Side-chain swaps in a minibinder against NrdR

The target was NrdR, a transcriptional repressor from Actinomycetes, possibly represented here by a single domain. Its site was a mostly helical surface where nonpolar side chains lay among lysines and arginines. All structures and effects on binding described here were computed, and none was measured.

Target sequence: MEEPVLAVVKRSGVSEPFDRNKVIAGVRRACQGRPVDEGQLAVLAAKVEDAVRATGSAEVPSNEVGLAILGPLRYLDEVAYLRFASVYRSFSSAADFEKEIAELKRLRPASTAGGPPGEGAPGDDAGPVPPS

Starting binder, 86 residues: SEEKREDRKIILESIMNYLDIAEAFLGFEADEKELEEGKKIIKKAKKAKDKILEKALENDDYSDEVLEEMEKIFSEAKKFFKDIFQ

A model of the two together, with the target as the first chain:
């Protein structure tokens, strides 16, 4: 084992090892019907692990793992991002979805109106987001 | 408008996928007892969802009323998962 053990701590206090396969499984469900393949899912899961390890903690709250998925996922596929966010941000109504869709549209460059959402990977200099 | 209709379709599809995503992360978040309880709640909600989904697709209906009905079906599951993921 060449890397430190990373533990995910649930809110109850229960701890278990970080598992990329659980990240992949959750994101795969969000990507149902989307043009996302298993290689892209593996890359995303690696980015999520790197981001979580970059905090320097040996233990990470489970909700922080879920939140760490959102950034890379928005870059990968905006519809999958929306689906996943609905679970981890506890969307309660259609209005919550509409707010999030409006935010996604605000972050899109206007010059990409000809392309489908999530096709490109436009950078935004507004914040430190770890996806590349 | 056409853009607003597309947004509502995306919303309905996101609501339809909610249970599958939550189920995948239930094993990540929940202990063994919570996992078993969550699977029962998910199974119940999936049966109700399939009924509403069939009607919505047949009628090409992405109205607020359909979305509200789906949210009601998912309310028990959302309460359970809110406790788990929070």
């Amino acid at each position: 084992m060449e890397e430190p053990v990373l533990a995910v701590v649930k809110r109850s206090g229960v701890s278990e090892p970080f598992d990329r396969n659980k990240v992949i499984a959750g994101v795969r469900r969000a990507c149902q019907g989307r043009p996302v393949d298993e290689g892209q899912l593996a890359v995303l899961a690696a980015k999520v692990e790197d981001a979580v390890r970059a905090t320097g903690s040996a233990e990470v709250p489970s909700n922080e793992v879920g939140l760490a998925i959102l950034g890379p996922l928005r870059y990968l596929d905006e519809v999958a991002y929306l689906r996943f966010a609905s679970v981890y941000r506890s969307f309660s109504s259609a209005a919550d979805f509409e707010k999030e869709i409006a935010e996604l549209k605000r972050l899109r460059p206007a010059s990409t109106a000809g392309g489908p959402p999530g096709e490109g990977a436009p950078g935004d200099d507004a914040g430190p987001v770890p996806p590349s | 408008s056409e853009e607003k209709r597309e947004d509502r379709k995306i919303i309905l599809e996101s609501i339809m996928n909610y249970l599958d995503i939550a189920e995948a992360f239930l094993g990540f978040e929940a202990d063994e007892k919570e996992l078993e309880e969550g699977k029962k709640i998910i199974k119940k909600a999936k049966k109700a969802k399939d009924k509403i989904l069939e009607k919505a697709l047949e009628n090409d209906d992405y109205s607020d009323e359909v979305l509200e009905e789906m949210e009601k079906i998912f309310s028990e599951a959302k309460k359970f998962f809110k406790d788990i993921f929070q």

The binder's first helix supplied most of the starting interface, with help from its third. Each mutant was made from, and compared with, the best design so far, called the reference. Swaps always refer to binder residues.

1. Q86R, at the binder's C-terminus, left predicted binding about the same. Gln86 had only grazed target Arg11, Tyr88 and Ser90, and the arginine grazed Arg11 alone. Binder Ile10 also lost its contact with target Val79. Neither terminal side chain appeared to contribute much, and the starting design remained the reference.

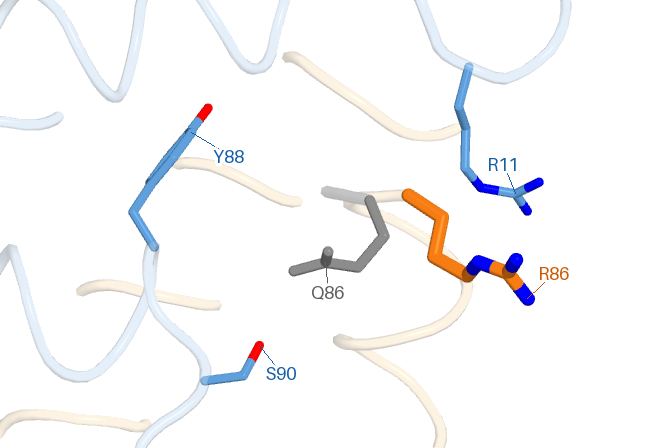
Q86R beside target Arg11, Tyr88 and Ser90, with the old side chain in gray, the new one in orange and target residues in blue. These views use one predicted model apiece and draw its polar contacts as dashes; the text follows the consensus of the predictions, so the two can differ.

2. E13Q, in the first helix, made no appreciable difference to predicted binding. Glu13 had formed a salt bridge with target Arg83, whereas the neutral glutamine hardly reached it. The charge pair therefore seemed dispensable, as salt bridges open to water often are. The swap was not kept.

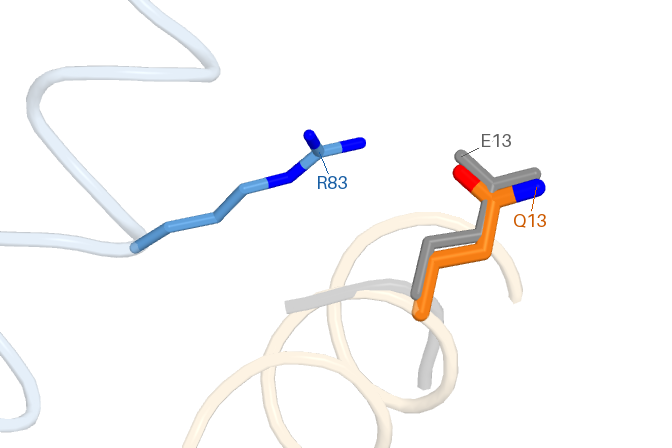
E13Q with target Arg83.

3. With F25Y, predicted binding was weaker. Phe25, in the first helix, had rested against target Gly26, Ile69, Phe84 and Tyr88. The mutant could not be placed reliably, so its contacts were unknown. A plausible cause was the cost of burying a hydroxyl group in this largely nonpolar pocket. The reference kept phenylalanine.

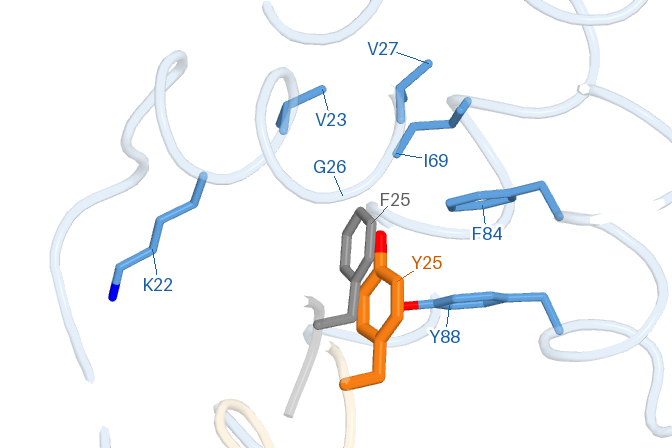
F25Y among target Gly26, Ile69, Phe84 and Tyr88.

4. N17H weakened predicted binding and was discarded. Asn17 had lain against target Arg83 midway along the first helix, and the histidine mutant yielded no dependable bound structure. The ring may have been too bulky for the space beside the arginine.

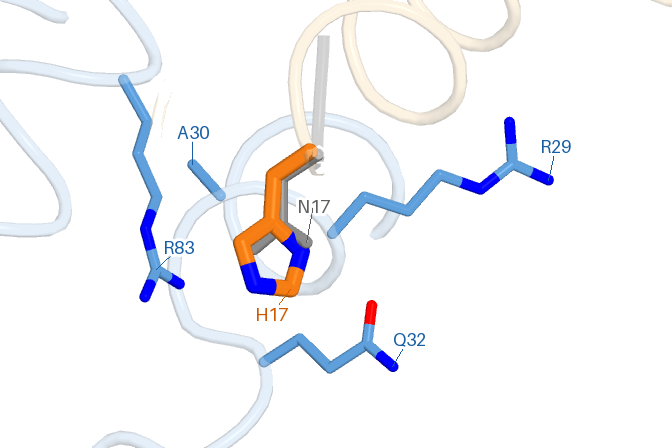
N17H near target Arg29, Ala30, Gln32 and Arg83.

5. A22F and F28Q, both in the first helix, together left predicted binding level. Ala22 had brushed target Val87, and the larger Phe22 found no stable partner. Phe28 had lain against target Lys22 and Val65; Gln28 kept the Lys22 contact and hydrogen-bonded to its backbone. Elsewhere, binder Phe81 met target Val87, while binder Glu29 lost its hydrogen bond to target Ser62. Such gains and losses may have cancelled, and neither swap was kept.

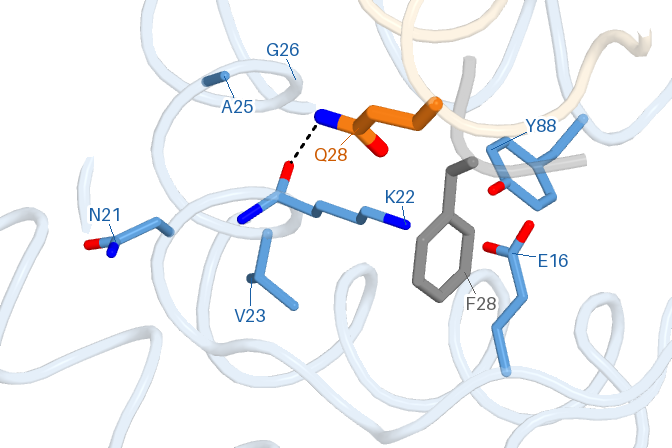
F28Q with target residues including Lys22, Ala25, Gly26 and Tyr88.

6. Predicted binding was essentially unchanged by A30L, in the loop after the first helix. The backbone of Ala30 had hydrogen-bonded to target Lys10, whereas Leu30 only skimmed Lys10 and Arg11. Binder Lys78 also lost a hydrogen bond, perhaps offset by new packing between binder Phe28 and target Ser62. The starting design was still the reference.

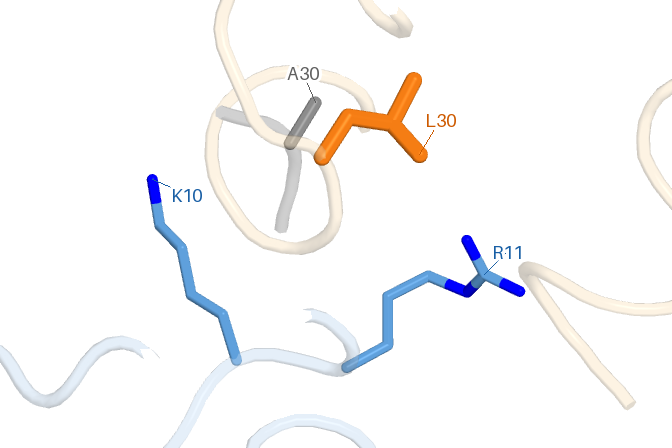
A30L beside target Lys10 and Arg11.

7. I15M strengthened predicted binding. Ile15, in the first helix, had contacted target Phe97, and methionine reached Ala94 as well. Binder Phe74 gained packing against target Phe91 and Ser92, and binder Asn17 bonded to the backbone of target Arg29, although binder Ile10 and Lys78 lost contacts. The longer, unbranched chain probably let both helices settle more closely around this patch. This mutant became the reference.

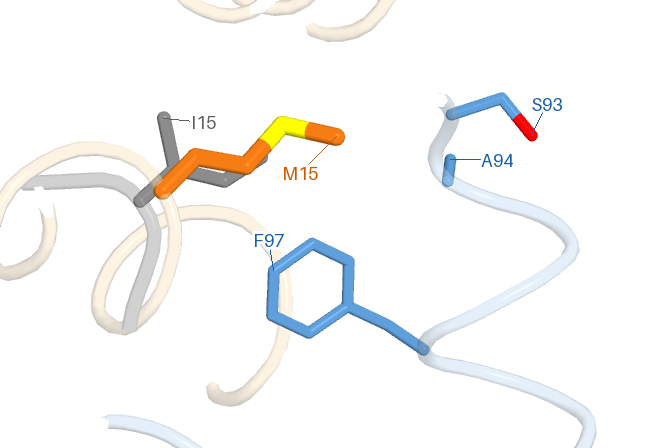
I15M with target Ser93, Ala94 and Phe97.

8. Combining N17D with D31Q made predicted binding far weaker. Asn17 had touched target Arg83 and hydrogen-bonded to the backbone of target Arg29, while the binder's loop residue Asp31 had scarcely met target Ser12. No trustworthy placement emerged for the mutant. Aspartate cannot donate a hydrogen bond as asparagine does, and its charge may have been poorly accommodated, but the two swaps were not separated. Both were dropped.

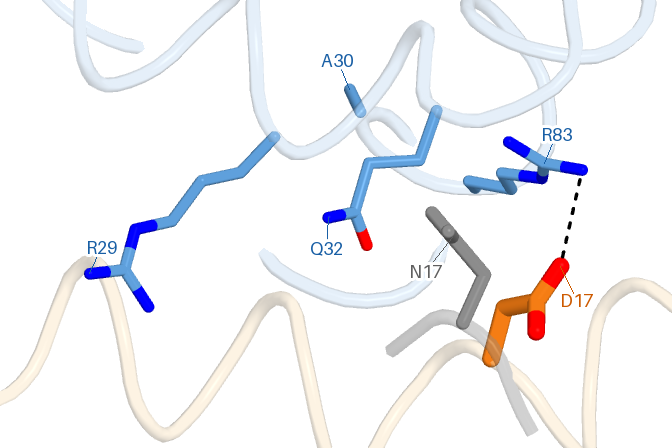
N17D near target Arg29, Ala30, Gln32 and Arg83.

9. R5F, early in the first helix, gave stronger predicted binding and was carried forward. Neither arginine nor phenylalanine made lasting contact with the target. Distant contacts shifted in both directions: target Ala94 gained binder Glu71 and lost Met15, and target Lys10 bonded to the backbone of binder Phe28 in place of Gly27. The contacts did not explain the improvement.

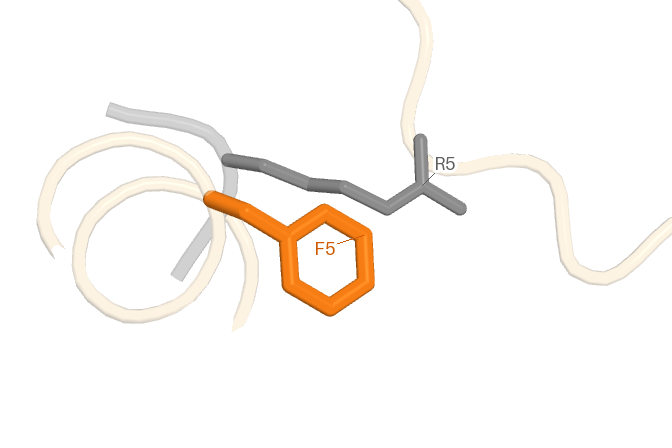
R5F, with no target residue close enough to be drawn.

10. Predicted binding grew stronger with F25M. In the reference, Phe25 had contacted target Gly26 and Phe84; methionine retained both and added Tyr88. Binder Asp20 also settled against target Arg29, and binder Phe28 against target Val8 and Val65. Taken with the tyrosine mutant, this suggested that the pocket suited a flexible nonpolar chain better than a rigid ring. Met25 entered the reference.

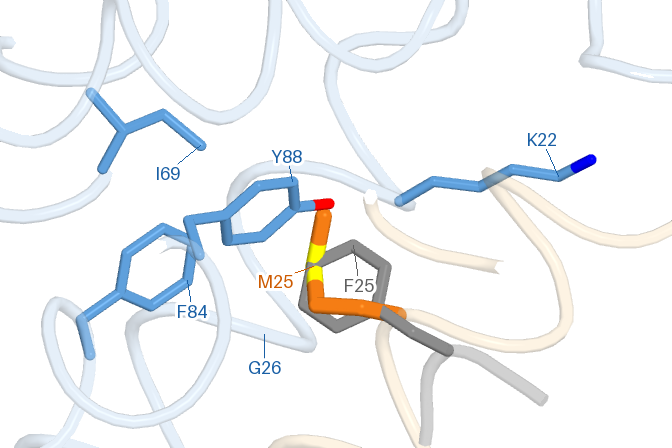
F25M among target Lys22, Gly26, Ile69, Phe84 and Tyr88.

11. The mutant carrying N17A and E29A had weaker predicted binding and was set aside. Ala17 stayed against target Arg83 but gave up the hydrogen bond to the Arg29 backbone. Glu29, at the end of the first helix, had both packed against and hydrogen-bonded to target Ser62 and Tyr88, whereas Ala29 made only glancing contacts. Binder Phe74 also came away from target Ser86, Phe91 and Ser92. Any of these losses could have contributed.

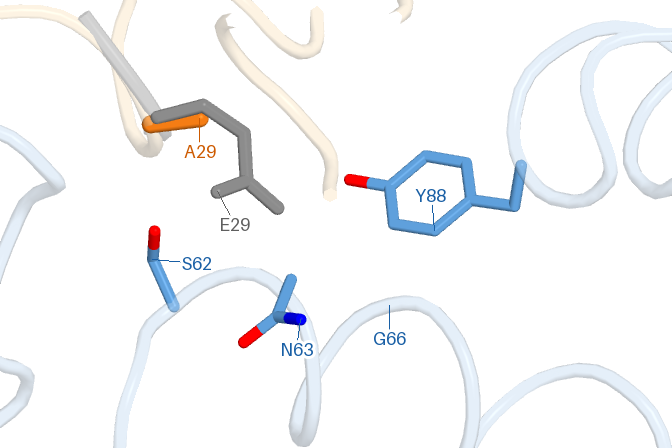
E29A with target Ser62, Asn63, Gly66 and Tyr88.

12. E29R together with I84V weakened predicted binding greatly. Arg29 of the binder still hydrogen-bonded to target Ser62 and lay against Asn63, but no longer engaged Tyr88. In the third helix, Val84 rested on target Arg11, which Ile84 had only grazed. Binder Asn17 and Asp20 lost their contacts with target Arg29. A long cationic chain may have been a poor substitute for glutamate at this basic site, although the valine's share was unknown. Neither swap was retained.

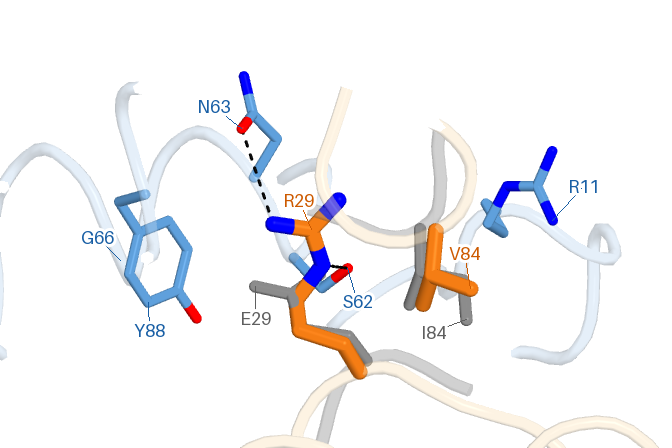
E29R and I84V with target Arg11, Ser62, Asn63 and Tyr88.

13. D20S had little effect on predicted binding. Asp20, in the first helix, had leaned on target Arg29, and the shorter, uncharged serine barely reached it. That contact seemed to matter little despite the complementary charges, and the reference stood.

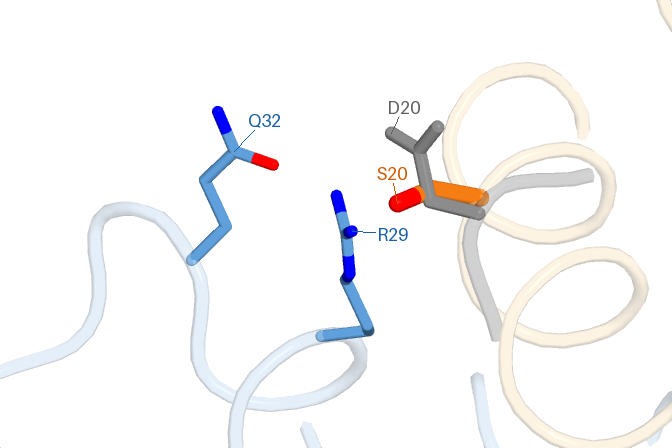
D20S beside target Arg29 and Gln32.

14. S14A paired with N17A produced stronger predicted binding, and both were adopted. Ser14 had contacted target Phe97, and Ala14 contacted Arg83 too. Ala17 again kept target Arg83 while losing the bond to the Arg29 backbone. Alanine favors helices, and its methyl group may have fitted well against the arginine's aliphatic stem, though neither swap could be credited alone. The result also pointed to E29A as the likelier liability in mutant 11.

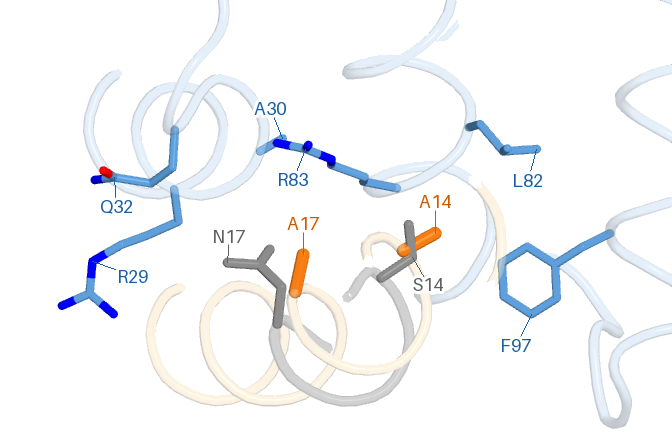
S14A and N17A with target residues including Arg29, Arg83 and Phe97.

15. After L57I, in the second helix, predicted binding was weaker. Neither side chain had a persistent target contact, so the interface offered no explanation. Isoleucine branches close to the backbone and may have disturbed the helix or the binder's own packing. Leu57 stayed.

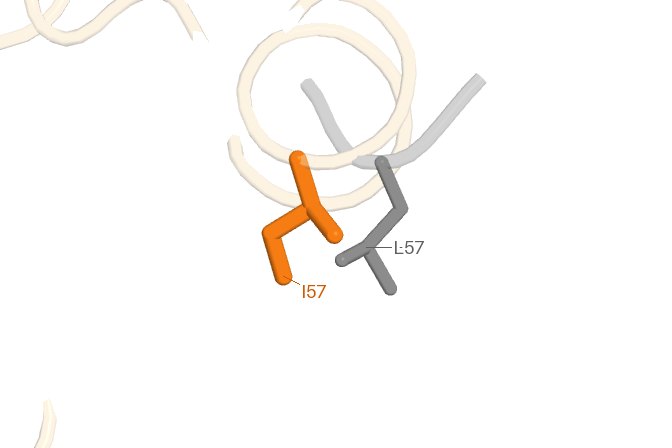
L57I, with no target residue near enough to appear.

16. E2L, in the N-terminal loop, left predicted binding much as it was. Neither residue engaged the target steadily, consistent with a position outside the interface. A hydrogen bond from binder Gln86 to the backbone of target Arg89 disappeared without evident cost. The swap was not taken up.

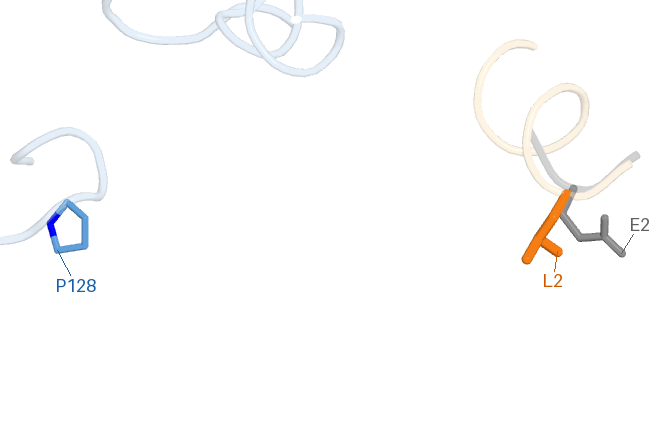
E2L with target Pro128.

17. With A24S and E71V, predicted binding became much weaker. In the first helix, Ala24 had lightly touched target Ala25, Gly26 and Arg29, and serine pressed against Arg29. In the third, Glu71 had contacted target Ser93 and hydrogen-bonded to the Ala94 backbone; valine met Ser92 and Ser93 but could not form that bond. Binder Asp64 also came close to the like-charged target Glu98. The lost bond, this repulsion or the new hydroxyl at position 24 could each have been costly. Both swaps were rejected.

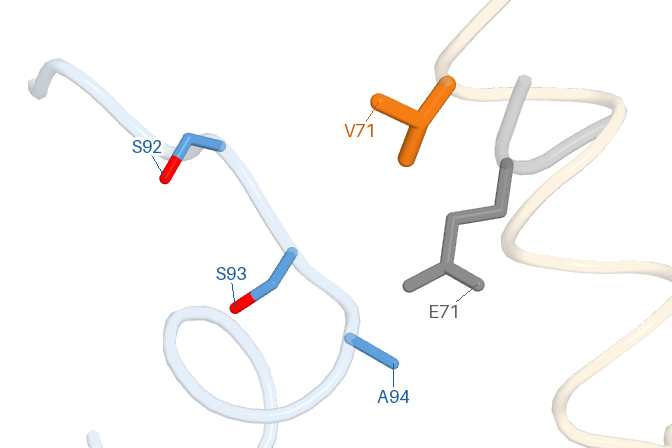
E71V beside target Ser92, Ser93 and Ala94.

18. F28L and D83E jointly made predicted binding stronger, and both were kept. Phe28 had spread across target Val8, Lys22, Ser62 and Val65, while leucine contacted only Val65. However, the backbones of binder Gly27 and Ala30 gained hydrogen bonds to target Lys22 and Lys10, respectively. In the third helix, Glu83 preserved the backbone bond that Asp83 had made to target Arg11. The smaller leucine may have let the neighboring backbone approach the lysines, but its effect was not isolated.

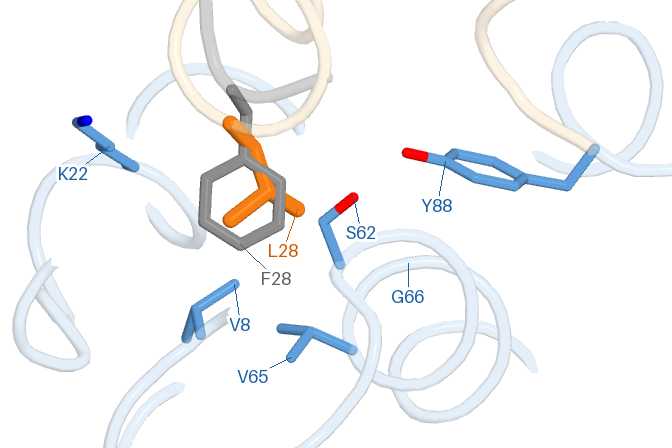
F28L among target residues including Val8, Lys22, Ser62 and Val65.

Mutant 18 was the best design overall, carrying R5F, S14A, I15M, N17A, F25M, F28L and D83E. Its predicted binding was far stronger than that of the starting binder, and its interface was modelled with confidence.

Final binder: SEEKFEDRKIILEAMMAYLDIAEAMLGLEADEKELEEGKKIIKKAKKAKDKILEKALENDDYSDEVLEEMEKIFSEAKKFFKEIFQ

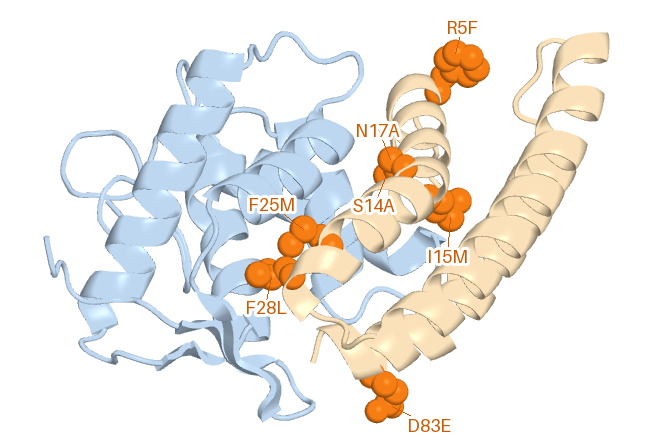
The final complex, with the target in pale blue, the binder in pale orange and side chains that differ from the start as orange spheres.

The predictions favored a first helix with a largely nonpolar face. Binder Ile11 and Met15 covered target Phe97, Tyr18 and Ile21 lay over target Val87, and Met25 sat among target Gly26, Phe84 and Tyr88. From the third helix, binder Phe74 and Phe85 extended this surface. Of these positions only 15 and 25 were varied, and flexible methionine was preferred at both. Paired swaps further supported small side chains at binder positions 14 and 17, beside target Arg83, and leucine at 28, against target Val65.

The predictions also favored keeping binder Glu29, which accepted hydrogen bonds from target Ser62 and Tyr88, and binder Glu71, which bonded to the backbone of target Ala94, although this evidence likewise came from double mutants. The charges at binder positions 13 and 20 mattered little. The changes to avoid were tyrosine at 25, histidine and probably aspartate at 17, and probably any loss of those two glutamates. Away from the interface, phenylalanine at 5 and leucine at 57 were favored for reasons the target contacts did not reveal.